# Reading a Nanobody Interface on a FeoA-like Domain

One acidic side chain stands out on this target: a glutamate on a helix, at a site crowded with lysine and arginine. Around it lie a few greasy residues and the edge of a strand, so a binder meets charge, oil and exposed backbone within a small area.

The target is the ferrous iron transporter FeoA-like domain-containing protein from Bacillaceae, and the sequence used may be one domain of it. The binder is a nanobody. Structures and outcomes alike are computed here; nothing in this document comes from a binding experiment.

Target sequence: MKLNLAQCRVGEKVRVKSLHMNENKQRRLMDMGLLPGTVLEVSRIAPFGDPMAIKVRGFQMSFRKKEAEEILVEFVK

Starting nanobody: QVQLVETGGGLVQAGGSLRLSCAASGRTSSIDTMAWFRQAPGTEREFVALIFKDGKTDYADSVKGRFVISRDNDKNMAYLQMNSLKSEDTAIYYCGAAGPDSIGFYSSQNGYDYWGQGTQVTVSS

Computed backbone of the complex, before any changes:
Amino acid sequence: MKLNLAQCRVGEKVRVKSLHMNENKQRRLMDMGLLPGTVLEVSRIAPFGDPMAIKVRGFQMSFRKKEAEEILVEFVK
Amino acid sequence: QVQLVETGGGLVQAGGSLRLSCAASGRTSSIDTMAWFRQAPGTEREFVALIFKDGKTDYADSVKGRFVISRDNDKNMAYLQMNSLKSEDTAIYYCGAAGPDSIGFYSSQNGYDYWGQGTQVTVSS
Repeated sequence: MKLNLAQCRVGEKVRVKSLHMNENKQRRLMDMGLLPGTVLEVSRIAPFGDPMAIKVRGFQMSFRKKEAEEILVEFVK
Repeated sequence: QVQLVETGGGLVQAGGSLRLSCAASGRTSSIDTMAWFRQAPGTEREFVALIFKDGKTDYADSVKGRFVISRDNDKNMAYLQMNSLKSEDTAIYYCGAAGPDSIGFYSSQNGYDYWGQGTQVTVSS
């Protein structure tokens, strides 16, 4: 069963499992510290789910819905 | 290769409205995202609003419900309708533009490749 970031709600904390976008976008995210194992919290979702924002290590990142669909995650308690 | 020019700034009383315009020229086909940022003295540029090529938008919490971003793809224009203005909205407003690879940075000034010169908005009490 696959859970992706676009399926998450505001306030949920998740751990990144894997990144499935193209190599250039993956490199950008990894350079920013978004790696498998990174814990993030969904901080904002715009109308219709696009875009959305997360918090990680005290800073925000924003994603288009399609981009969030390419980030597989698991819930963290 | 993209030039951005902001217009529409000025002095307005609190509670008033202004409409900012951003005209893009040059290789405008490379633009995916247009955004407004603002900068008050002694601060970094802060995100105000963005609009993607497909019309989806997002806003900073501080302006949500008061500001409306729009764009006219035929004219390569972006607009910021600012309503119910407050003294804390006083700033230089900058238009930014980015190509399609700005993943993760849409609400950060680091995600934008092109900037205009800015237009001053001053809200008096």

Numbering runs sequentially along each chain, so nanobody positions may differ from antibody schemes. The glutamate is target Glu67. Nearby are target Lys25, Arg28, Leu29 and Met32 on a helix, Ser62 and Phe63 on a strand, and Asp50, Pro51 and Arg64 in loops. The binder reaches them with two loops, CDR2 and CDR3. Each trial below substitutes residues in the working design, meaning the best one so far.

## CDR2 beside Pro51, Arg44 and Arg64

In the starting design, binder Phe52 in CDR2 packs against target Pro51 and Arg64, while Asp101 in CDR3 uses its backbone to hydrogen-bond Arg28. Pro100 only grazes Lys25. What happens with p.Phe52Tyr, p.Pro100Ile and p.Asp101Ile together? The triple variant is expected to be a weaker binder, so the working design stays as it is. No reliable placement is modelled for the new side chains, and the contacts don't show which substitution matters.

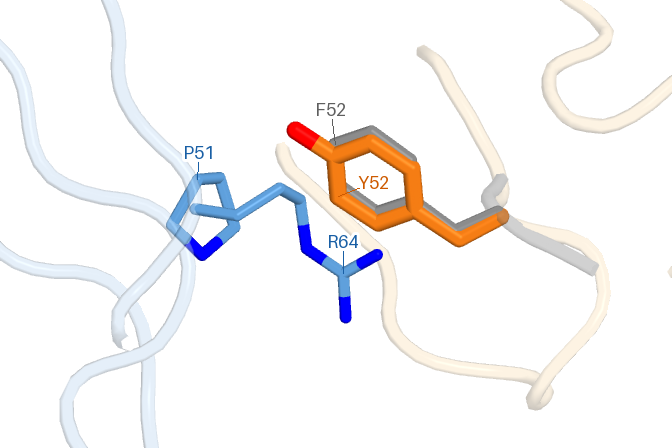
The p.Phe52Tyr substitution laid onto the earlier design's pose, with the old side chain in gray, the new one in orange and target Pro51 and Arg64 in blue. In every panel, a dashed line is a polar contact in that particular model; some don't hold up in repeat predictions, and the text doesn't count them.

Binder Asp58, also in CDR2, forms a salt bridge with target Arg44 and packs on Pro51. Tyr106 in CDR3 packs on Ser62, Phe63, Arg64 and Glu67, hydrogen-bonds Glu67, and bonds Ser62 through its backbone. Can the design absorb p.Asp58Ser with p.Tyr106Phe? This pair, too, is expected to be a weaker binder and is set aside. The model gives no dependable pose for it. A likely reason is that each substitution removes a group used in a polar contact: the charge facing Arg44, and the hydroxyl near Glu67. The pair cannot say which loss counts more.

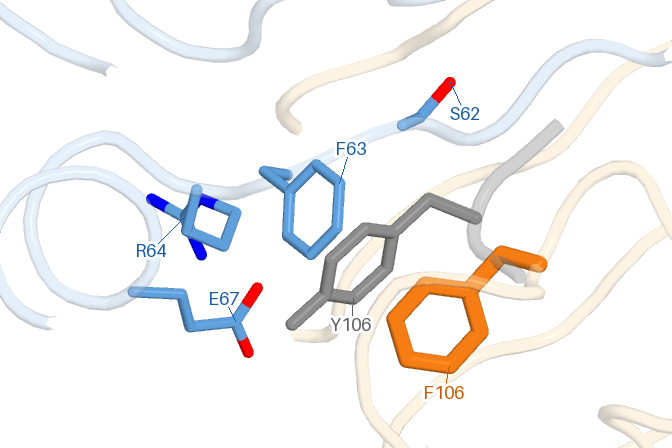
Close-up of p.Tyr106Phe with target Ser62, Phe63, Arg64 and Glu67.

## CDR3 between the helix and the Ser62 strand

Binder Ile103 sits in CDR3 against target Lys25, Arg28, Leu29, Phe63 and Glu67. Ser107, further along the loop, makes only slight contact with Arg44 and Ser62. How does the interface respond to p.Ile103Val and p.Ser107Phe? The double variant is expected to be a stronger binder and becomes the working design. Val103 keeps all its predecessor's contacts except Phe63, while Phe107 now packs on Pro51, Ala53 and Ser62. The added hydrophobic surface at 107 may help, though the two substitutions are not separated.

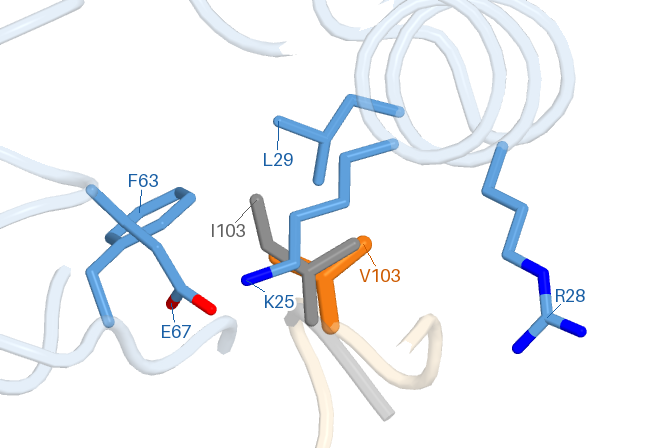
Close-up of p.Ile103Val with target Lys25, Arg28, Leu29, Phe63 and Glu67.

Next to Val103 is Gly104, whose backbone pairs with the backbone of target Ser62. Is there room for a side chain here, as in p.Gly104Thr? This single substitution is expected to be a much weaker binder, and the glycine stays. No confident position is modelled for Thr104. Threonine is bulkier than glycine, so crowding close to the strand is a reasonable inference.

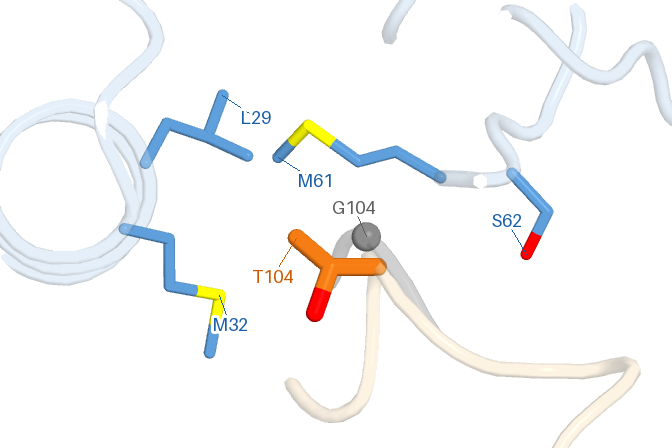
Close-up of p.Gly104Thr with target Leu29, Met32, Met61 and Ser62.

In the working design, binder Phe105 packs on target Met32, Phe59 and Met61, and Lys56 in CDR2 pairs with Asp50 while lying near the like-charged Arg64. What follows from p.Phe52Tyr, p.Lys56Arg and p.Phe105Thr? The triple variant is expected to be a much weaker binder and is not kept. Tyr52 holds its packing and adds a hydrogen bond to Ser62, and Arg56 keeps the salt bridge with Asp50. Thr105, however, trades its packing for a backbone bond to Ser62, and Tyr106 loses contact with Phe63 and Arg64. Losing the aromatic surface at 105 may be costly, but the trial does not isolate it.

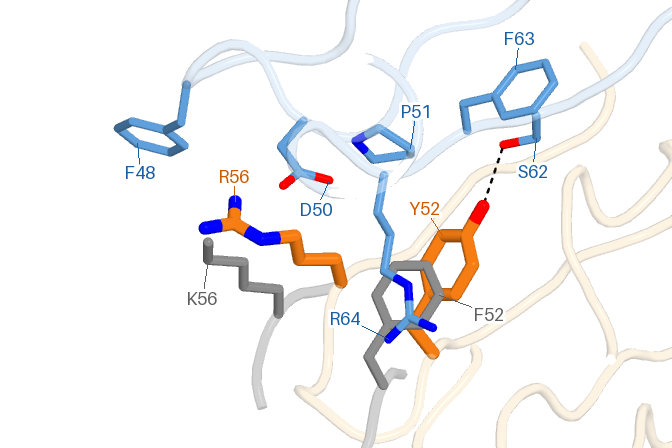
Close-up of p.Lys56Arg and p.Phe52Tyr with target Phe48, Asp50, Pro51, Ser62, Phe63 and Arg64.

## Tyr106 between Ser62 and Glu67

Binder Asp54 in CDR2 forms a salt bridge with target Arg64, near where Phe52 packs. Could p.Phe52Asp, p.Asp54Glu and p.Tyr106Leu together serve this surface? The combination is expected to be a much weaker binder, and the working design is unchanged. None of the three new side chains has a pose worth trusting. Leucine is greasy but cannot hydrogen-bond Glu67 as tyrosine does, which may contribute; the two CDR2 substitutions could matter as well.

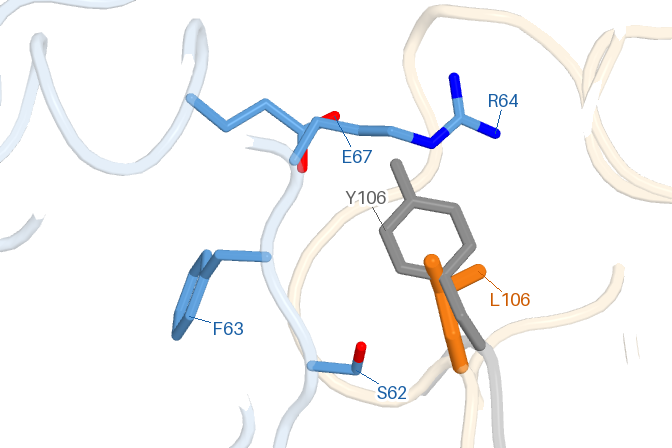
Close-up of p.Tyr106Leu with target Ser62, Phe63, Arg64 and Glu67.

What if Tyr106 alone changes, to an acid, through p.Tyr106Glu? Here too the variant is expected to be a much weaker binder, and Tyr106 remains. This time the effect belongs to one position. Tyrosine's packing and its bond to Glu67 have no reliably modelled replacement, and a negative glutamate would probably be repelled by the target's own Glu67.

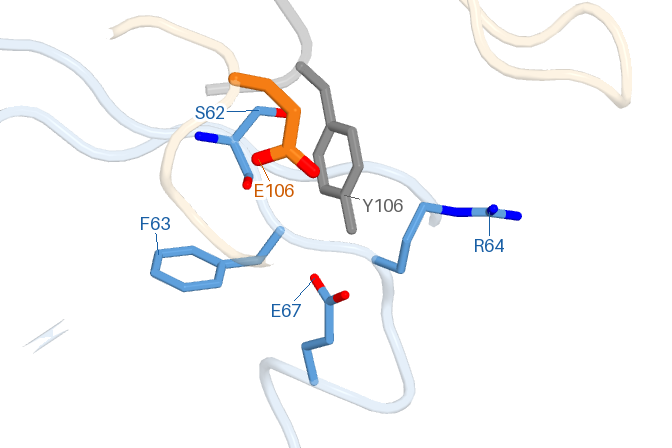
Close-up of p.Tyr106Glu with target Ser62, Phe63, Arg64 and Glu67.

Three neighbours in CDR3 change at once in p.Phe105Asp, p.Tyr106Phe and p.Phe107Ser. Does the loop still fit? The variant is expected to be a much weaker binder and goes no further. Before the change, Phe105 covers target Met32, Phe59 and Met61, and Phe107 covers Pro51, Ala53 and Ser62; afterwards, the model cannot settle the loop. A charged aspartate is a poor match for the greasy patch under position 105, though the blame may be shared among all three.

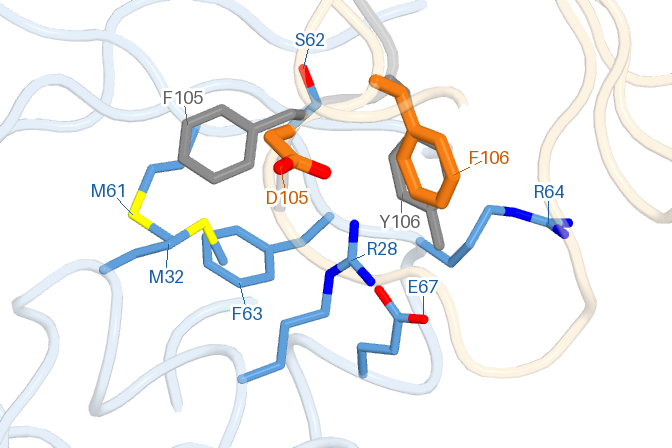
Close-up of p.Tyr106Phe and p.Phe105Asp with target Arg28, Met32, Met61, Ser62, Phe63, Arg64 and Glu67.

## The rim: Arg44, Met32 and Asp50

Binder Ser102 hydrogen-bonds target Arg28, at the other end of the loop from Phe107. What do p.Ser102His and p.Phe107Tyr do? Together they are expected to be a weaker binder, and neither is carried forward. His102 loses the bond to Arg28 and only brushes Lys25 and Glu67. Tyr107 gains a hydrogen bond to Arg44 but gives up Pro51 and Ala53, and Asp58 also stops packing on Pro51. The new polar contact perhaps does not repay the lost packing, but the pair leaves this open.

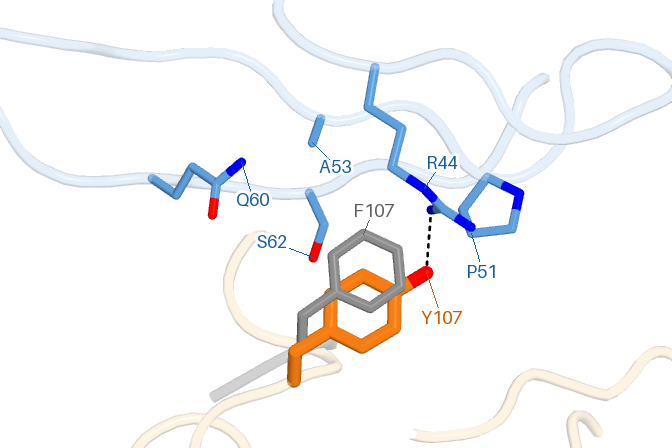
Close-up of p.Phe107Tyr with target Arg44, Pro51, Ala53, Gln60 and Ser62.

Gly99 and Asn110, towards the two ends of CDR3, have no steady contact with the target. How does the design fare with p.Gly99Arg, p.Phe105Tyr and p.Asn110Arg? The triple variant is expected to be a stronger binder and becomes the working design. The contacts do not explain this. Arg99 lies near the like-charged target Arg28, Arg110 touches nothing steadily, and Tyr105 keeps Met32 but loses Phe59 and Met61. Asp101 also gives up its contacts with Asn24 and Arg28. The gain belongs to the set, not to any one member.

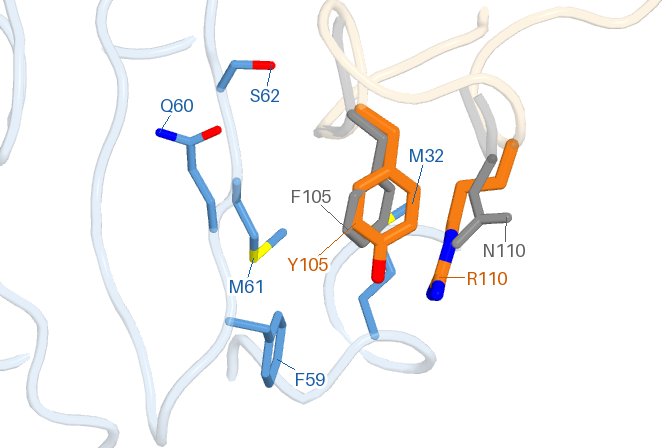
Close-up of p.Phe105Tyr and p.Asn110Arg with target Met32, Phe59, Gln60, Met61 and Ser62.

Now take p.Lys56Ile, p.Ala98Leu and p.Phe107Thr. Does swapping a charge for grease in CDR2 offset the loss of an aromatic ring in CDR3? The variant is expected to be about as strong a binder as the working design, which therefore stays. Ile56 still packs on Asp50 without the salt bridge, position 98 has no steady contact before or after, and Thr107 only skims Gln60 and Ser62. Opposing effects may cancel here, but this trial alone cannot show it.

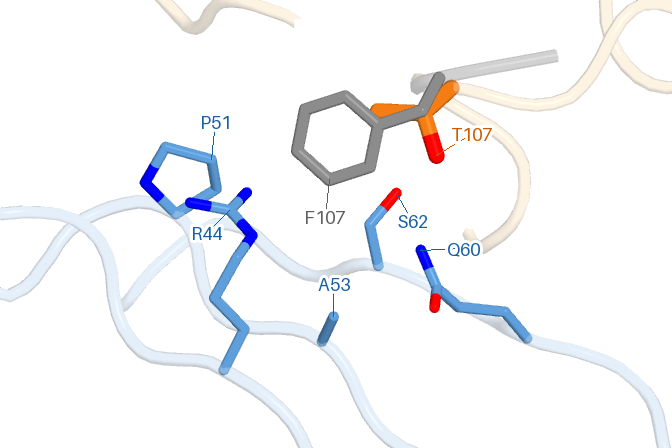
Close-up of p.Phe107Thr with target Arg44, Pro51, Ala53, Gln60 and Ser62.

Can the helix-facing pocket around Val103 take a polar ring, as in p.Val103His? This single substitution is expected to be a much weaker binder, so the valine is kept. Val103 packs on target Lys25, Arg28, Leu29, Phe63 and Glu67, whereas His103 has no trustworthy pose. Histidine is larger and more polar than valine, which probably suits this packed spot poorly.

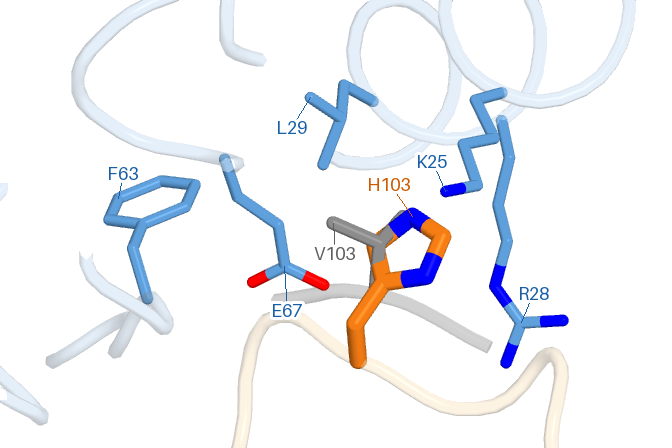
Close-up of p.Val103His with target Lys25, Arg28, Leu29, Phe63 and Glu67.

What does p.Lys56Ile do on its own? It is expected to be a stronger binder and is carried into the working design. This may surprise, because Lys56 has a salt bridge with target Asp50 and Ile56 has only packing there. Yet the lysine also sits close to positively charged Arg64, and relief from that repulsion is one possible reason.

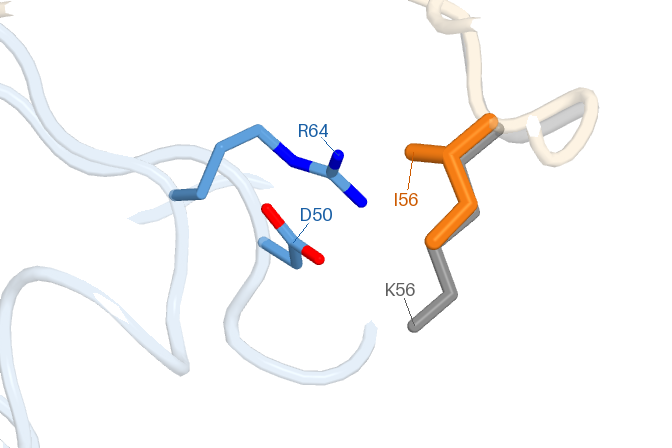
Close-up of p.Lys56Ile with target Asp50 and Arg64.

## Along CDR3, from Met32 to Arg44

Tyr105 rests on target Met32. Does a different aromatic ring, p.Tyr105His, change much? The variant is expected to be about equal in strength, so the tyrosine stays. His105 still packs on Met32, and Asp101 regains its backbone bond to Arg28. Both side chains are aromatic with some polarity, which may be why they are nearly interchangeable.

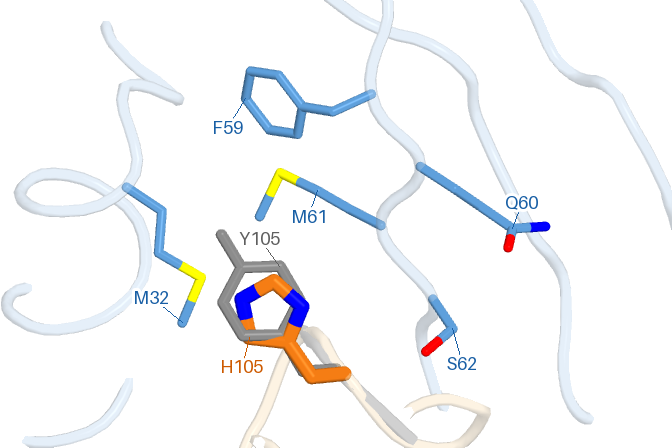
Close-up of p.Tyr105His with target Met32, Phe59, Gln60, Met61 and Ser62.

If the side chain at 106 is removed altogether, by p.Tyr106Gly, can the surroundings compensate? The variant is expected to be a much weaker binder, and Tyr106 stays. Gly106 merely grazes Met61 and Ser62. Small gains appear elsewhere, including hydrogen bonds from Asp58 to Ser62 and from Ser102 to Arg28, but they evidently do not make up for the missing ring and hydroxyl.

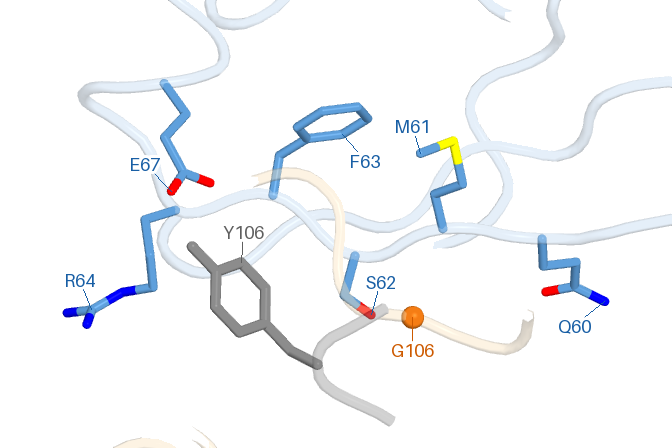
Close-up of p.Tyr106Gly with target Gln60, Met61, Ser62, Phe63, Arg64 and Glu67.

How much does Phe107 contribute when p.Phe107Thr is made alone? The variant is expected to be a weaker binder, and the phenylalanine remains. Phe107 packs on target Pro51 and Ser62; Thr107 only just reaches Ser62. The smaller side chain likely covers too little of the surface.

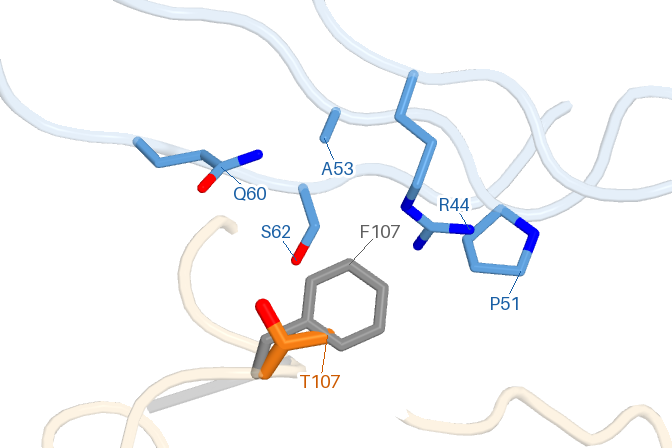
Close-up of p.Phe107Thr with target Arg44, Pro51, Ala53, Gln60 and Ser62.

Target Arg28 seems to invite an acid. Does p.Ser102Ala with p.Val103Asp and p.Gly104Ser exploit it? The triple variant is expected to be a much weaker binder and is not adopted. Asp103 does form a salt bridge with Arg28, and Ser104 keeps the backbone pairing with Ser62 while adding further hydrogen bonds to it. But Val103's packing on Lys25, Leu29 and Glu67 disappears, and Tyr106 no longer packs on Glu67. An acid so near Glu67 may be unfavorable, though three substitutions share the result.

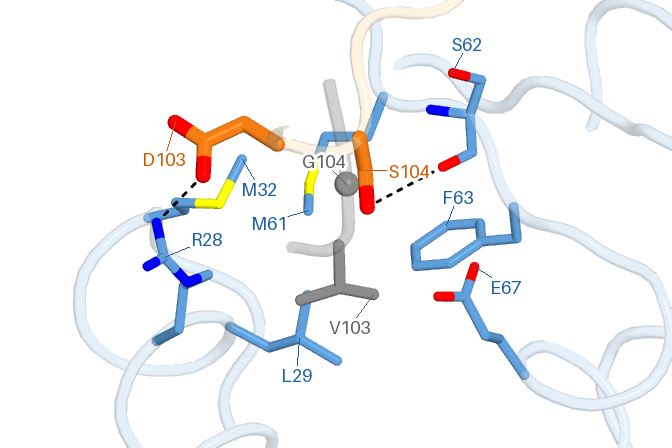
Close-up of p.Gly104Ser and p.Val103Asp with target Arg28, Leu29, Met32, Met61, Ser62, Phe63 and Glu67.

What about a longer greasy side chain at 103 and an acid facing Arg44, in p.Asp58Gln, p.Val103Met and p.Phe107Glu? This set is expected to be a much weaker binder, and the working design stands. Met103 packs on Met21, Lys25, Leu29, Phe63 and Glu67, and Glu107 forms a salt bridge with Arg44. In exchange, Gln58 loses its own salt bridge with Arg44, Phe107's packing goes, and Tyr106 loses its backbone bond to Ser62 and its contact with Phe63. Moving the charge from 58 to 107 may simply cost packing, but the trial cannot separate the three.

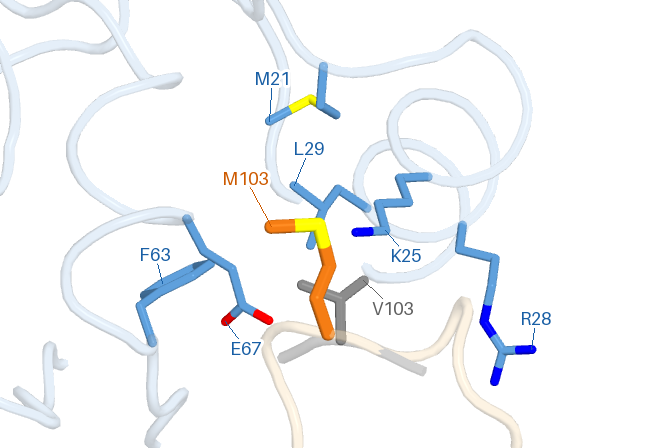
Close-up of p.Val103Met with target Met21, Lys25, Arg28, Leu29, Phe63 and Glu67.

## What this target wants from a binder

The overall best is the design that first carries p.Lys56Ile. It is expected to be a much stronger binder than the starting nanobody, and its interface is modelled with moderate confidence.

Final nanobody: QVQLVETGGGLVQAGGSLRLSCAASGRTSSIDTMAWFRQAPGTEREFVALIFKDGITDYADSVKGRFVISRDNDKNMAYLQMNSLKSEDTAIYYCGAARPDSVGYYFSQRGYDYWGQGTQVTVSS

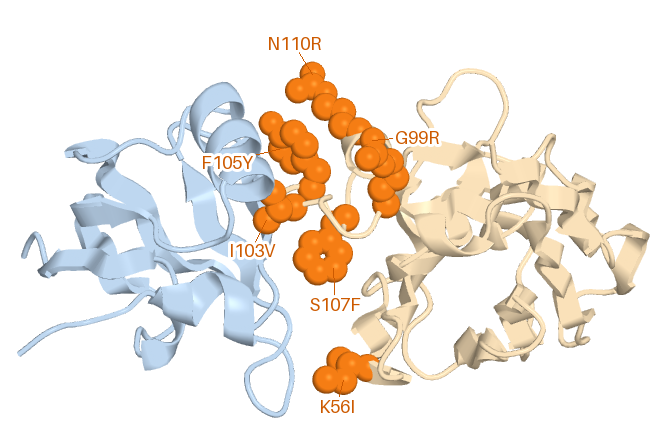
The whole final complex, with the target in pale blue, the binder in pale orange and the side chains that differ from the start as orange spheres.

The predictions favor a tyrosine at 106 most clearly. It packs between target Ser62 and Glu67 and hydrogen-bonds the latter; glutamate and glycine each do much worse alone, and phenylalanine and leucine appear only in weaker combinations. Glycine at 104 is also favored beside Ser62: threonine alone is costly, while serine is tested only in a weaker group.

At 103, facing Lys25, Arg28 and Leu29, a compact greasy side chain such as valine looks suitable. Histidine alone is poor, and aspartate and methionine occur only in weaker sets. At 107, phenylalanine covers Pro51 and Ser62 better than threonine; tyrosine, serine and glutamate there all come in weaker combinations. At 105, over Met32, an aromatic ring is favored, with tyrosine and histidine about equal.

In CDR2, isoleucine at 56 is favored over lysine near Asp50 and Arg64. Aspartate at 58 facing Arg44, aspartate at 54 facing Arg64 and phenylalanine at 52 on Pro51 are worth keeping, but with less certainty, since their replacements are never tested alone. The arginines at 99 and 110 arrive within a favorable set, and their separate value is unknown.

The broader advice is to avoid buying a new salt bridge or hydrogen bond with lost packing. Such trades recur in the weaker variants, although most of those combine several substitutions.